Designing a minibinder against an actinomycete ATP-grasp protein

The target is an ATP-grasp domain-containing protein from Actinomycetes, and the sequence used may be just one domain of it.

Target: MAKQYEIRLTVVDTAMFAVRIDAGSVAAQQDWRRDYPSLRYSLVEVADDVRAAVTTLMAALDLRFAAIDFVVDHDERWTFLEVNPNGQWAWLEDATGAPIVSAIADALTREQR

Starting binder, 71 residues: QRRRLSRRLRKMARFVREGAKVYGGIDEAEVERVIESGDPRLFLRIVLRVFREMLSGDSSKRARFLRNILN

Computed backbone of the complex, before any changes:
């Protein structure tokens, strides 16, 4: 199964921000760390079945926040790579405008509501 | 046998037990040994195996699994 692109999904409570990451060079296609400047970022929708699975995972892990990595093949099938409860997100917001900081701030104050 | 898992581990235990009922690649006996161990790292590994099955698996199995978890 050949990789078409990768996804970094940032989850904050029920909010999900899927950033598609395309490698711009052969080196980056093998490993992003080989050529960060070639990477291209865009926001994409999360399909309902993936959203339901991720919601269930977060509940099972009792997590409010996580970064989840996927690879996506040419049939648009998402394959899970890893989950990181402390994953970095600022560069994704910088690159795409995804309002991750606002979602985190809302989550931190949500118990007052 | 220890019956009082933390809240977090109890949530994981329910998830992996229901996953093992639906996904044949997840061994029920292994799940029970992990739950008895109480080891969070072993729990996490099986949780992630179930999650991988949910993403790659048959949509009807995923729907059955989700129904079971909500009940």
């Amino acid at each position: 199964m050949a990789k078409q692109y990768e996804i970094r999904l940032t989850v904050v409570d029920t909010a999900m921000f899927a950033v598609r990451i395309d490698a711009g060079s052969v080196a980056a296609q093998q490993d992003w760390r080989r050529d960060y400047p070639s990477l291209r970022y865009s926001l994409v929708e999360v399909a309902d079945d993936v959203r339901a699975a991720v919601t269930t995972l977060m509940a099972a892990l009792d997590l409010r926040f996580a970064a989840i990595d996927f690879v996506v093949d040419h049939d648009e099938r998402w394959t899970f790579l890893e989950v990181n409860p402390n994953g970095q997100w600022a560069w994704l917001e910088d690159a795409t405008g995804a309002p991750i900081v606002s979602a985190i701030a809302d989550a931190l104050t949500r118990e007052q509501r | 046998q220890r019956r009082r898992l933390s809240r977090r581990l109890r949530k994981m235990a329910r998830f992996v037990r229901e996953g093992a009922k639906v996904y044949g690649g997840i061994d029920e006996a292994e799940v029970e040994r992990v739950i008895e161990s109480g080891d969070p790292r072993l729990f996490l590994r099986i949780v992630l195996r179930v999650f991988r099955e949910m993403l790659s698996g048959d949509s009807s199995k995923r729907a059955r699994f989700l129904r079971n978890i909500l009940n």

The site is a target helix running from Asp49 to Leu61, the loop just after it at Asp62, and neighbouring strands carrying Phe70, Trp78, Phe80 and Val83. It is mostly hydrophobic, with an aspartate at either end. The binder faces it with helices 1, 3 and 4.

All structures and binding changes here come from computer predictions, with nothing measured in the lab. Mutations are always in the binder, and each variant is built on the running best and compared with it.

1. M54L + S56A increases predicted affinity and becomes the running best. In helix 3, Leu54 packs against the target's Ala53 just as methionine did, while binder position 56 makes no steady contact before or after. Leucine is less flexible than methionine and alanine favors helices more than serine, so the pair may steady the helix, though neither can be credited alone.

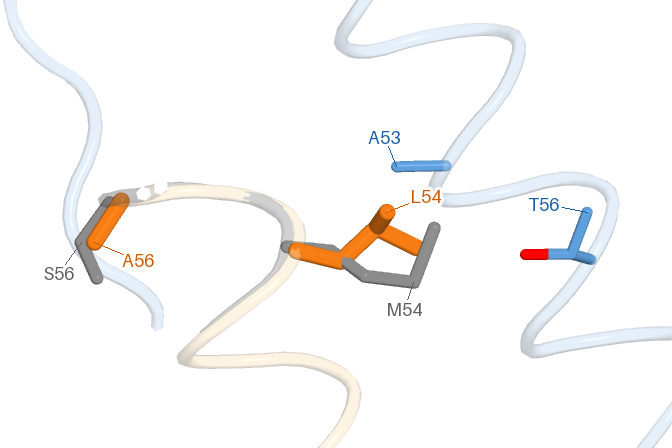
M54L + S56A near the target's Ala53 and Thr56, with old side chains in gray, new ones in orange and target residues in blue. Each close-up shows one of several predicted models, with close polar atoms joined by dashes; the description keeps to bonds found in a majority of the models.

2. F15L + F51W ranks far lower, and no reliable binding pose emerges. The binder's Phe15, in helix 1, had rested on the target's Thr56 and Ala60, while its Phe51, in helix 3, sat among the target's Ala53, Val54, Leu57 and Phe80. Tryptophan may be too big for that hollow, or leucine may cover the target helix too thinly.

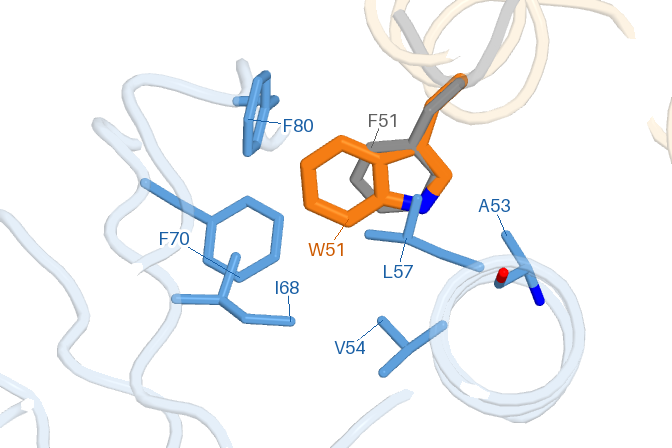
F51W, with the variant laid onto the earlier design's pose, among the target's Ala53, Val54, Leu57, Phe70 and Phe80.

3. With R7N + L48Y + L66Y, predicted affinity decreases sharply and the binder's placement becomes uncertain. Arg7 in helix 1 had formed a salt bridge to the target's Asp62, which neutral asparagine cannot replace. Leu48 in helix 3 had touched the target's Phe80 and Val83, and Leu66 in helix 4 the target's Ala52 and Thr56. With all three changed, the cause cannot be singled out.

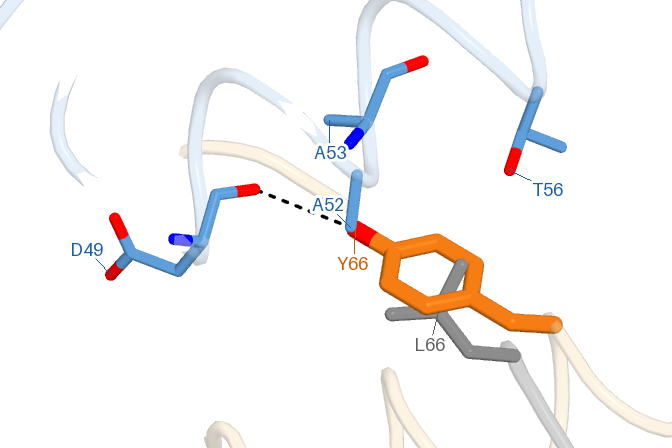
L66Y beside the target's Asp49, Ala52, Ala53 and Thr56.

4. M12L + L66T ranks much lower. In helix 1, Met12 lay against the target's Leu61, whereas leucine meets Ala60 instead. Nearby, the binder's Arg8 and Lys11 lose packing, although Arg8 gains a salt bridge to the target's Asp62. Thr66 keeps the old contacts and adds the target's Ala53, but threonine is a poor helix former. A shifted helix 1 or a less stable helix 4 could be responsible.

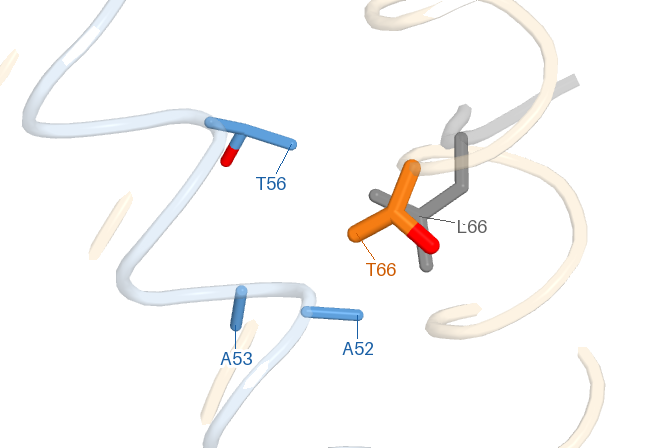
L66T next to the target's Ala52, Ala53 and Thr56.

5. G57A decreases predicted affinity. This position, in the loop after helix 3, has no steady target contact with either residue, yet the binder's distant Arg8 stops packing against the target's Leu61 and Asp62. Glycine allows backbone angles that alanine resists, so the turn may need it.

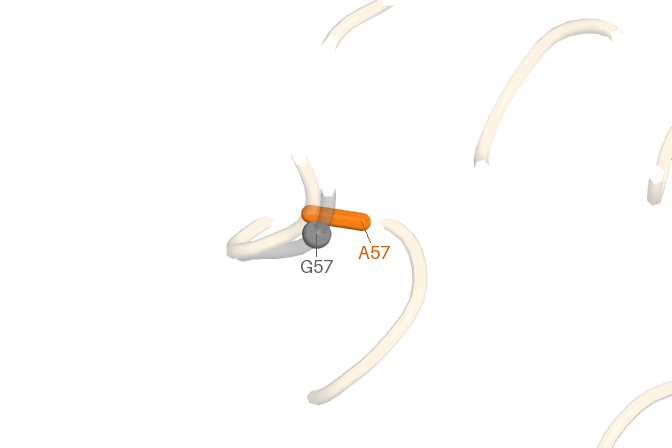
G57A, with no target residue close enough to be drawn.

6. L9Q + F43M + L66Y ranks higher, and all three mutations are carried forward. Binder positions 9 and 43, in helices 1 and 3, stay off the target. Tyr66 preserves leucine's packing on the target's Ala52 and Thr56 and adds a hydrogen bond to the backbone of Ala53, while the binder's Arg62 loses its packing on the target's Asp49. The new bond is a plausible contributor, though it is not isolated. Since Tyr66 is tolerated here, suspicion in variant 3 shifts toward R7N or L48Y.

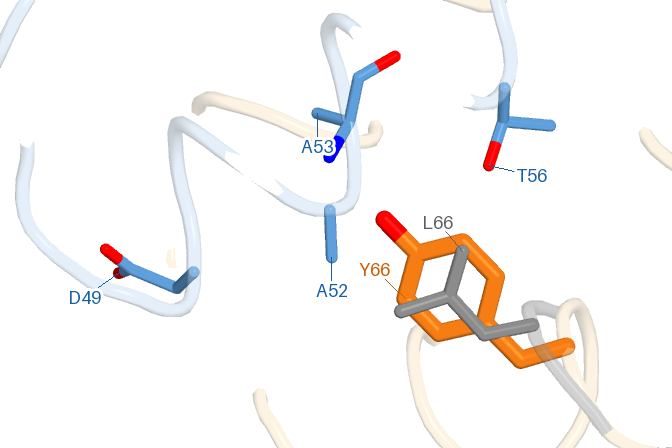
L66Y with the target's Asp49, Ala52, Ala53 and Thr56.

7. L44F + L55I leaves predicted affinity about the same, so the running best stands. In helix 3, Leu44 only grazed the target's Leu61, while phenylalanine packs against Leu61 and Val83. Ile55 keeps the target's Val50 and Phe70 but trades Phe80 for Trp78. The added contact either matters little or is offset by that trade.

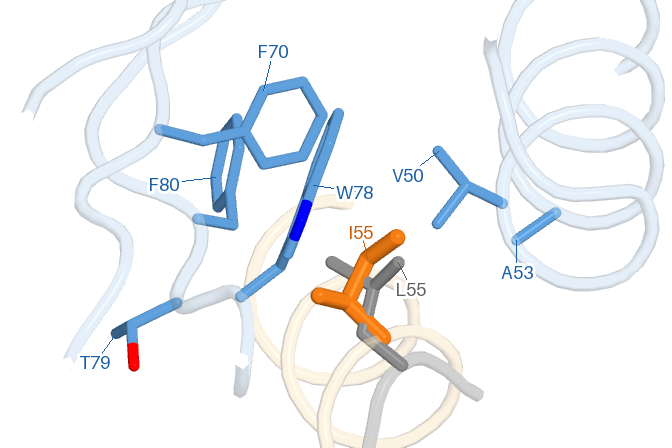
L55I among the target's Val50, Phe70, Trp78 and Phe80.

8. M12F brings a large decrease in predicted affinity. Phenylalanine contacts the target's Leu61 just as methionine did, so the contacts do not explain the drop. Together with variant 4, it suggests that this spot prefers a flexible, unbranched side chain.

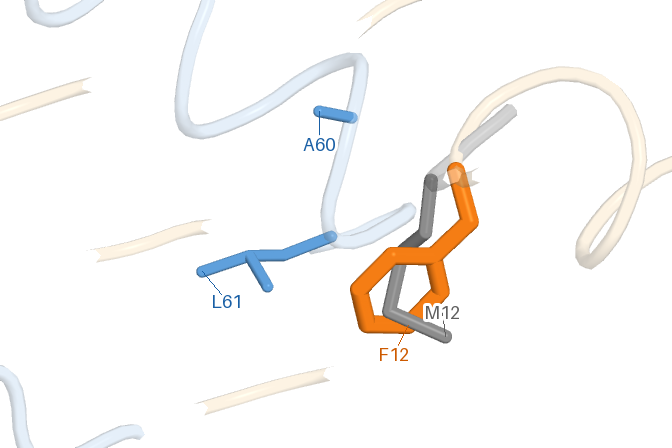
M12F beside the target's Ala60 and Leu61.

9. L44Y + L55I ranks level with the running best and is not kept. Tyr44 packs on the target's Leu61 more fully than leucine did, and Ile55 touches the target's Phe70 and Trp78 while giving up Val50 and Phe80. As in variant 7, position 44 appears to have room for a ring, with no net benefit in this pairing.

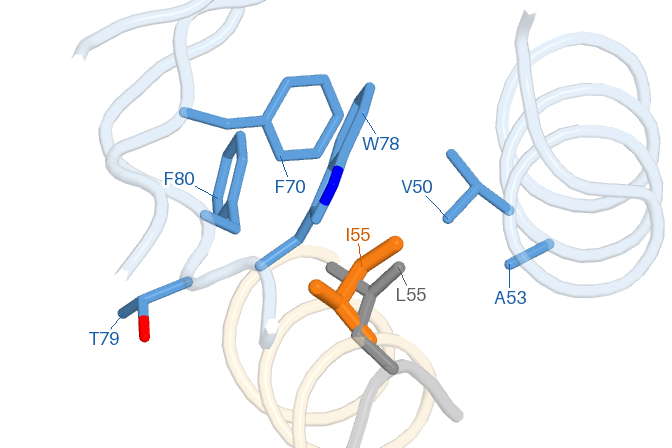
L55I near the target's Val50, Phe70, Trp78 and Phe80.

10. L44V + L48V ranks lower. Val44 loses the faint contact with the target's Leu61, and Val48 still reaches the target's Phe80 but no longer Val83. Valine is shorter than leucine and less suited to helices, so thinner packing and a weaker helix 3 are both possible causes.

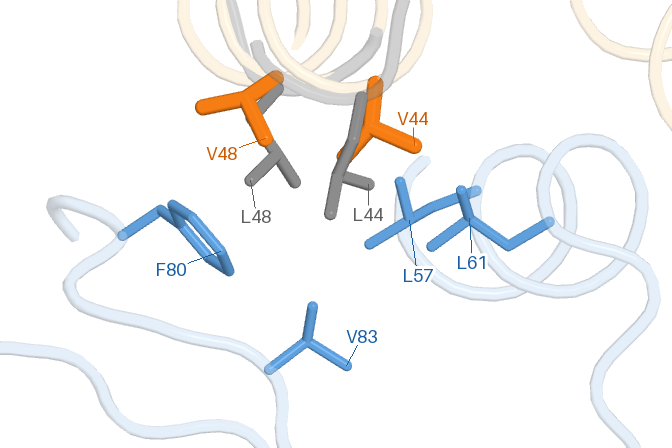
L44V + L48V facing the target's Leu57, Leu61, Phe80 and Val83.

11. Predicted affinity decreases steeply with R8Y + K11L + R52M, and the model cannot settle on a pose. Arg8 had hydrogen-bonded to the backbone of the target's Leu61, Lys11 had formed a salt bridge with the target's Asp62, and Arg52 in helix 3 had leaned on the target's Phe80. All three lose their positive charge, which likely suits this acidic target poorly.

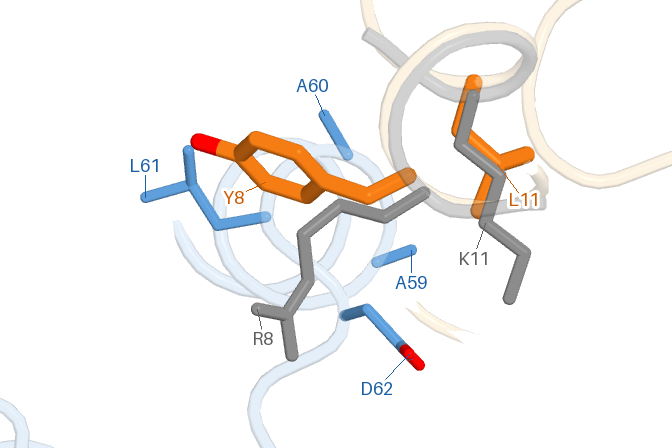
R8Y + K11L near the target's Ala60, Leu61 and Asp62.

12. V47A + N68A + L70A makes no real difference to the ranking and is set aside. Val47 in helix 3 only brushed the target's Leu57 and Leu61, and alanine still brushes Leu57. The binder's Leu44 and Leu48 pick up packing on those residues, perhaps compensating. Binder positions 68 and 70 in helix 4 have no steady contact either way.

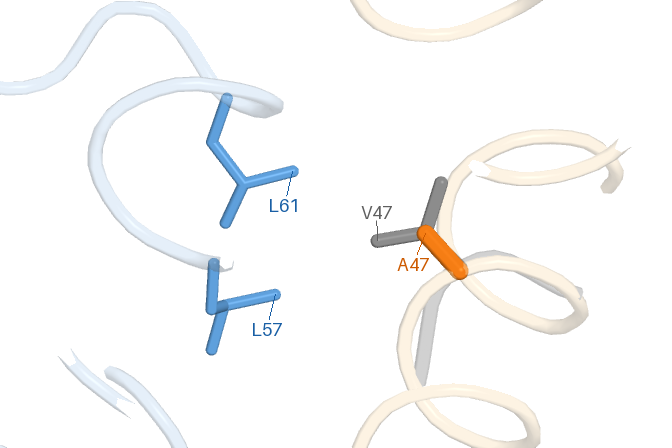
V47A opposite the target's Leu57 and Leu61.

13. R62Y ranks far lower. In the running best, Arg62 in helix 4 makes only slight contact with the target's Asp49, whereas tyrosine packs against it, and the binder's Phe65 and Tyr66 gain contacts too. The likely cost is replacing a positive charge beside a carboxylate with a neutral ring, which extra packing does not seem to repay.

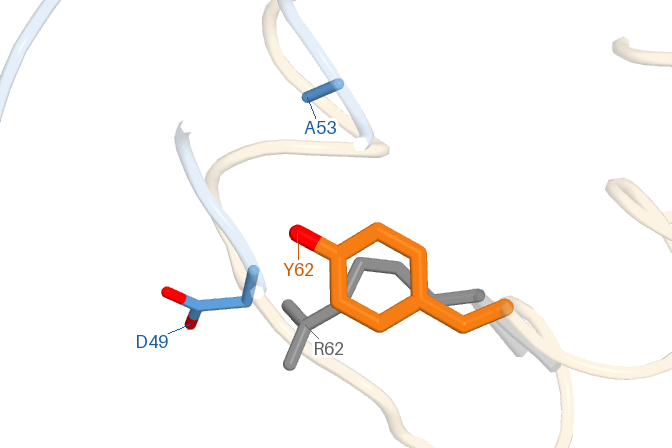
R62Y beside the target's Asp49 and Ala53.

14. R8K + K11S + F51Y greatly decreases predicted affinity, leaving no dependable pose. Lys8 keeps the charge but may not reproduce arginine's hydrogen bond to the target's Leu61 backbone, and Ser11 cannot form a salt bridge with the target's Asp62. Tyr51 would push a hydroxyl into the nonpolar hollow lined by the target's Val54, Leu57, Phe70 and Phe80. Any of these could be to blame.

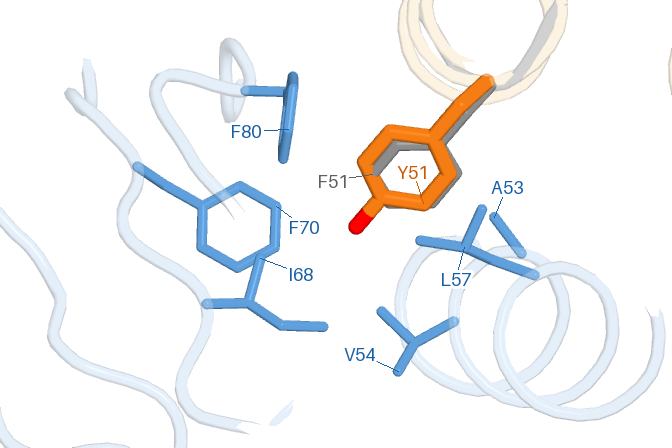
F51Y, with the variant laid onto the earlier design's pose, among the target's Val54, Leu57, Phe70 and Phe80.

15. L48F increases predicted affinity and becomes the running best. Phenylalanine meets the same target residues as leucine, Phe80 and Val83, and the binder's Phe65 gains packing on the target's Thr56. The larger ring probably covers the strand surface better. Tyrosine here in variant 3 came with other mutations and a polar hydroxyl, so that result does not rule out a ring.

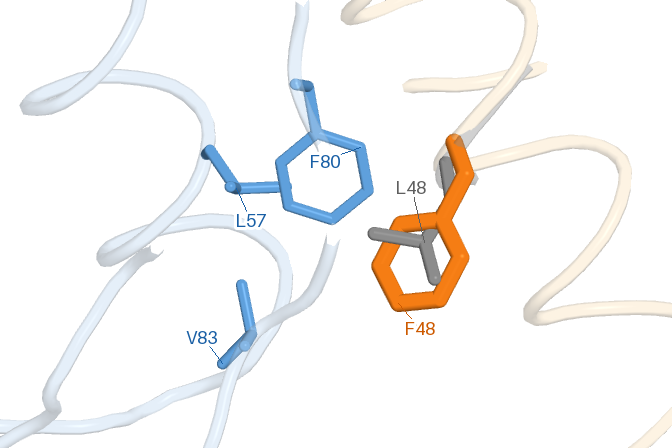
L48F against the target's Leu57, Phe80 and Val83.

16. V47A + F48L + N68A ranks lower. Ala47 skims the target as valine did, and binder position 68 stays clear of it. Leu48 touches the target's Leu57, Phe80 and Val83, but the binder loses its Arg8 hydrogen bond, Arg62 salt bridge and Phe65 packing. Both alanines were tolerated in variant 12, so removing the Phe48 ring is the likeliest cause.

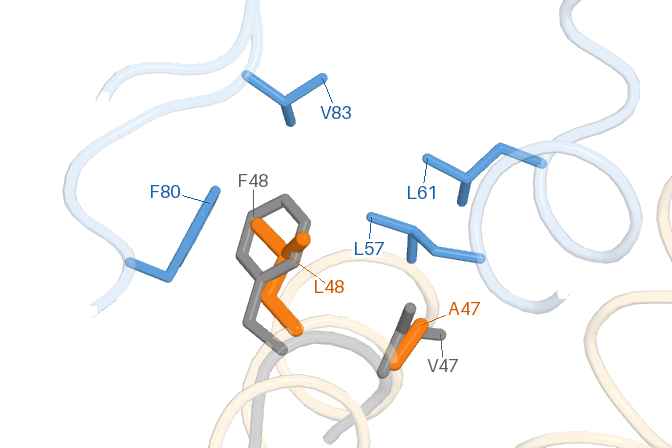
V47A + F48L near the target's Leu57, Leu61, Phe80 and Val83.

The best design overall is variant 15, which carries L9Q + F43M + L48F + M54L + S56A + L66Y. It ranks far higher than the start, and its interface is predicted with confidence.

Final binder: QRRRLSRRQRKMARFVREGAKVYGGIDEAEVERVIESGDPRLMLRIVFRVFRELLAGDSSKRARFYRNILN

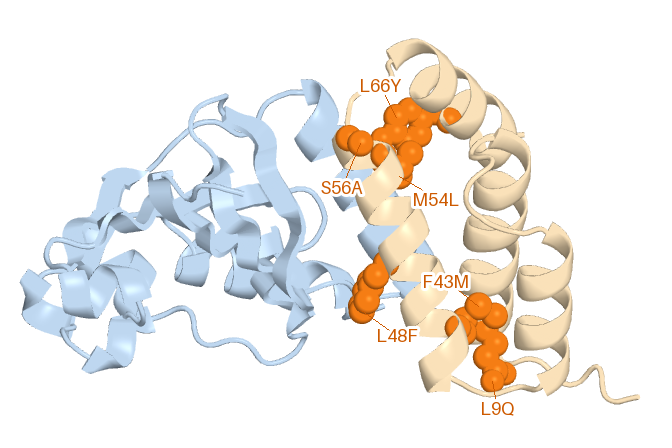
The final complex, with the target in pale blue, the binder in pale orange and side chains that differ from the start as orange spheres.

For this target, the predictions favor a hydrophobic centre with positive charge at both ends. In the centre, the binder's Phe51 fills the hollow between helix and strands, Phe48 covers the target's Phe80 and Val83, and Leu54 and Leu55 add aliphatic packing. Along the target helix, they favor flexible Met12, aromatic Phe15, and Tyr66 with its hydrogen bond to the backbone. The binder's Arg7, Arg8 and Lys11 engage the target's Leu61 and Asp62 at one end, and its Arg62 pairs with the target's Asp49 at the other.

The clearest things to avoid are a ring at binder position 12 or 62 and alanine in place of loop Gly57. Evidence from combined mutations also argues against removing helix 1's positive charges, shrinking position 48, or making position 51 bulkier or more polar. Binder positions 44, 47, 68 and 70 look more forgiving, and extra contacts alone do not guarantee higher predicted affinity.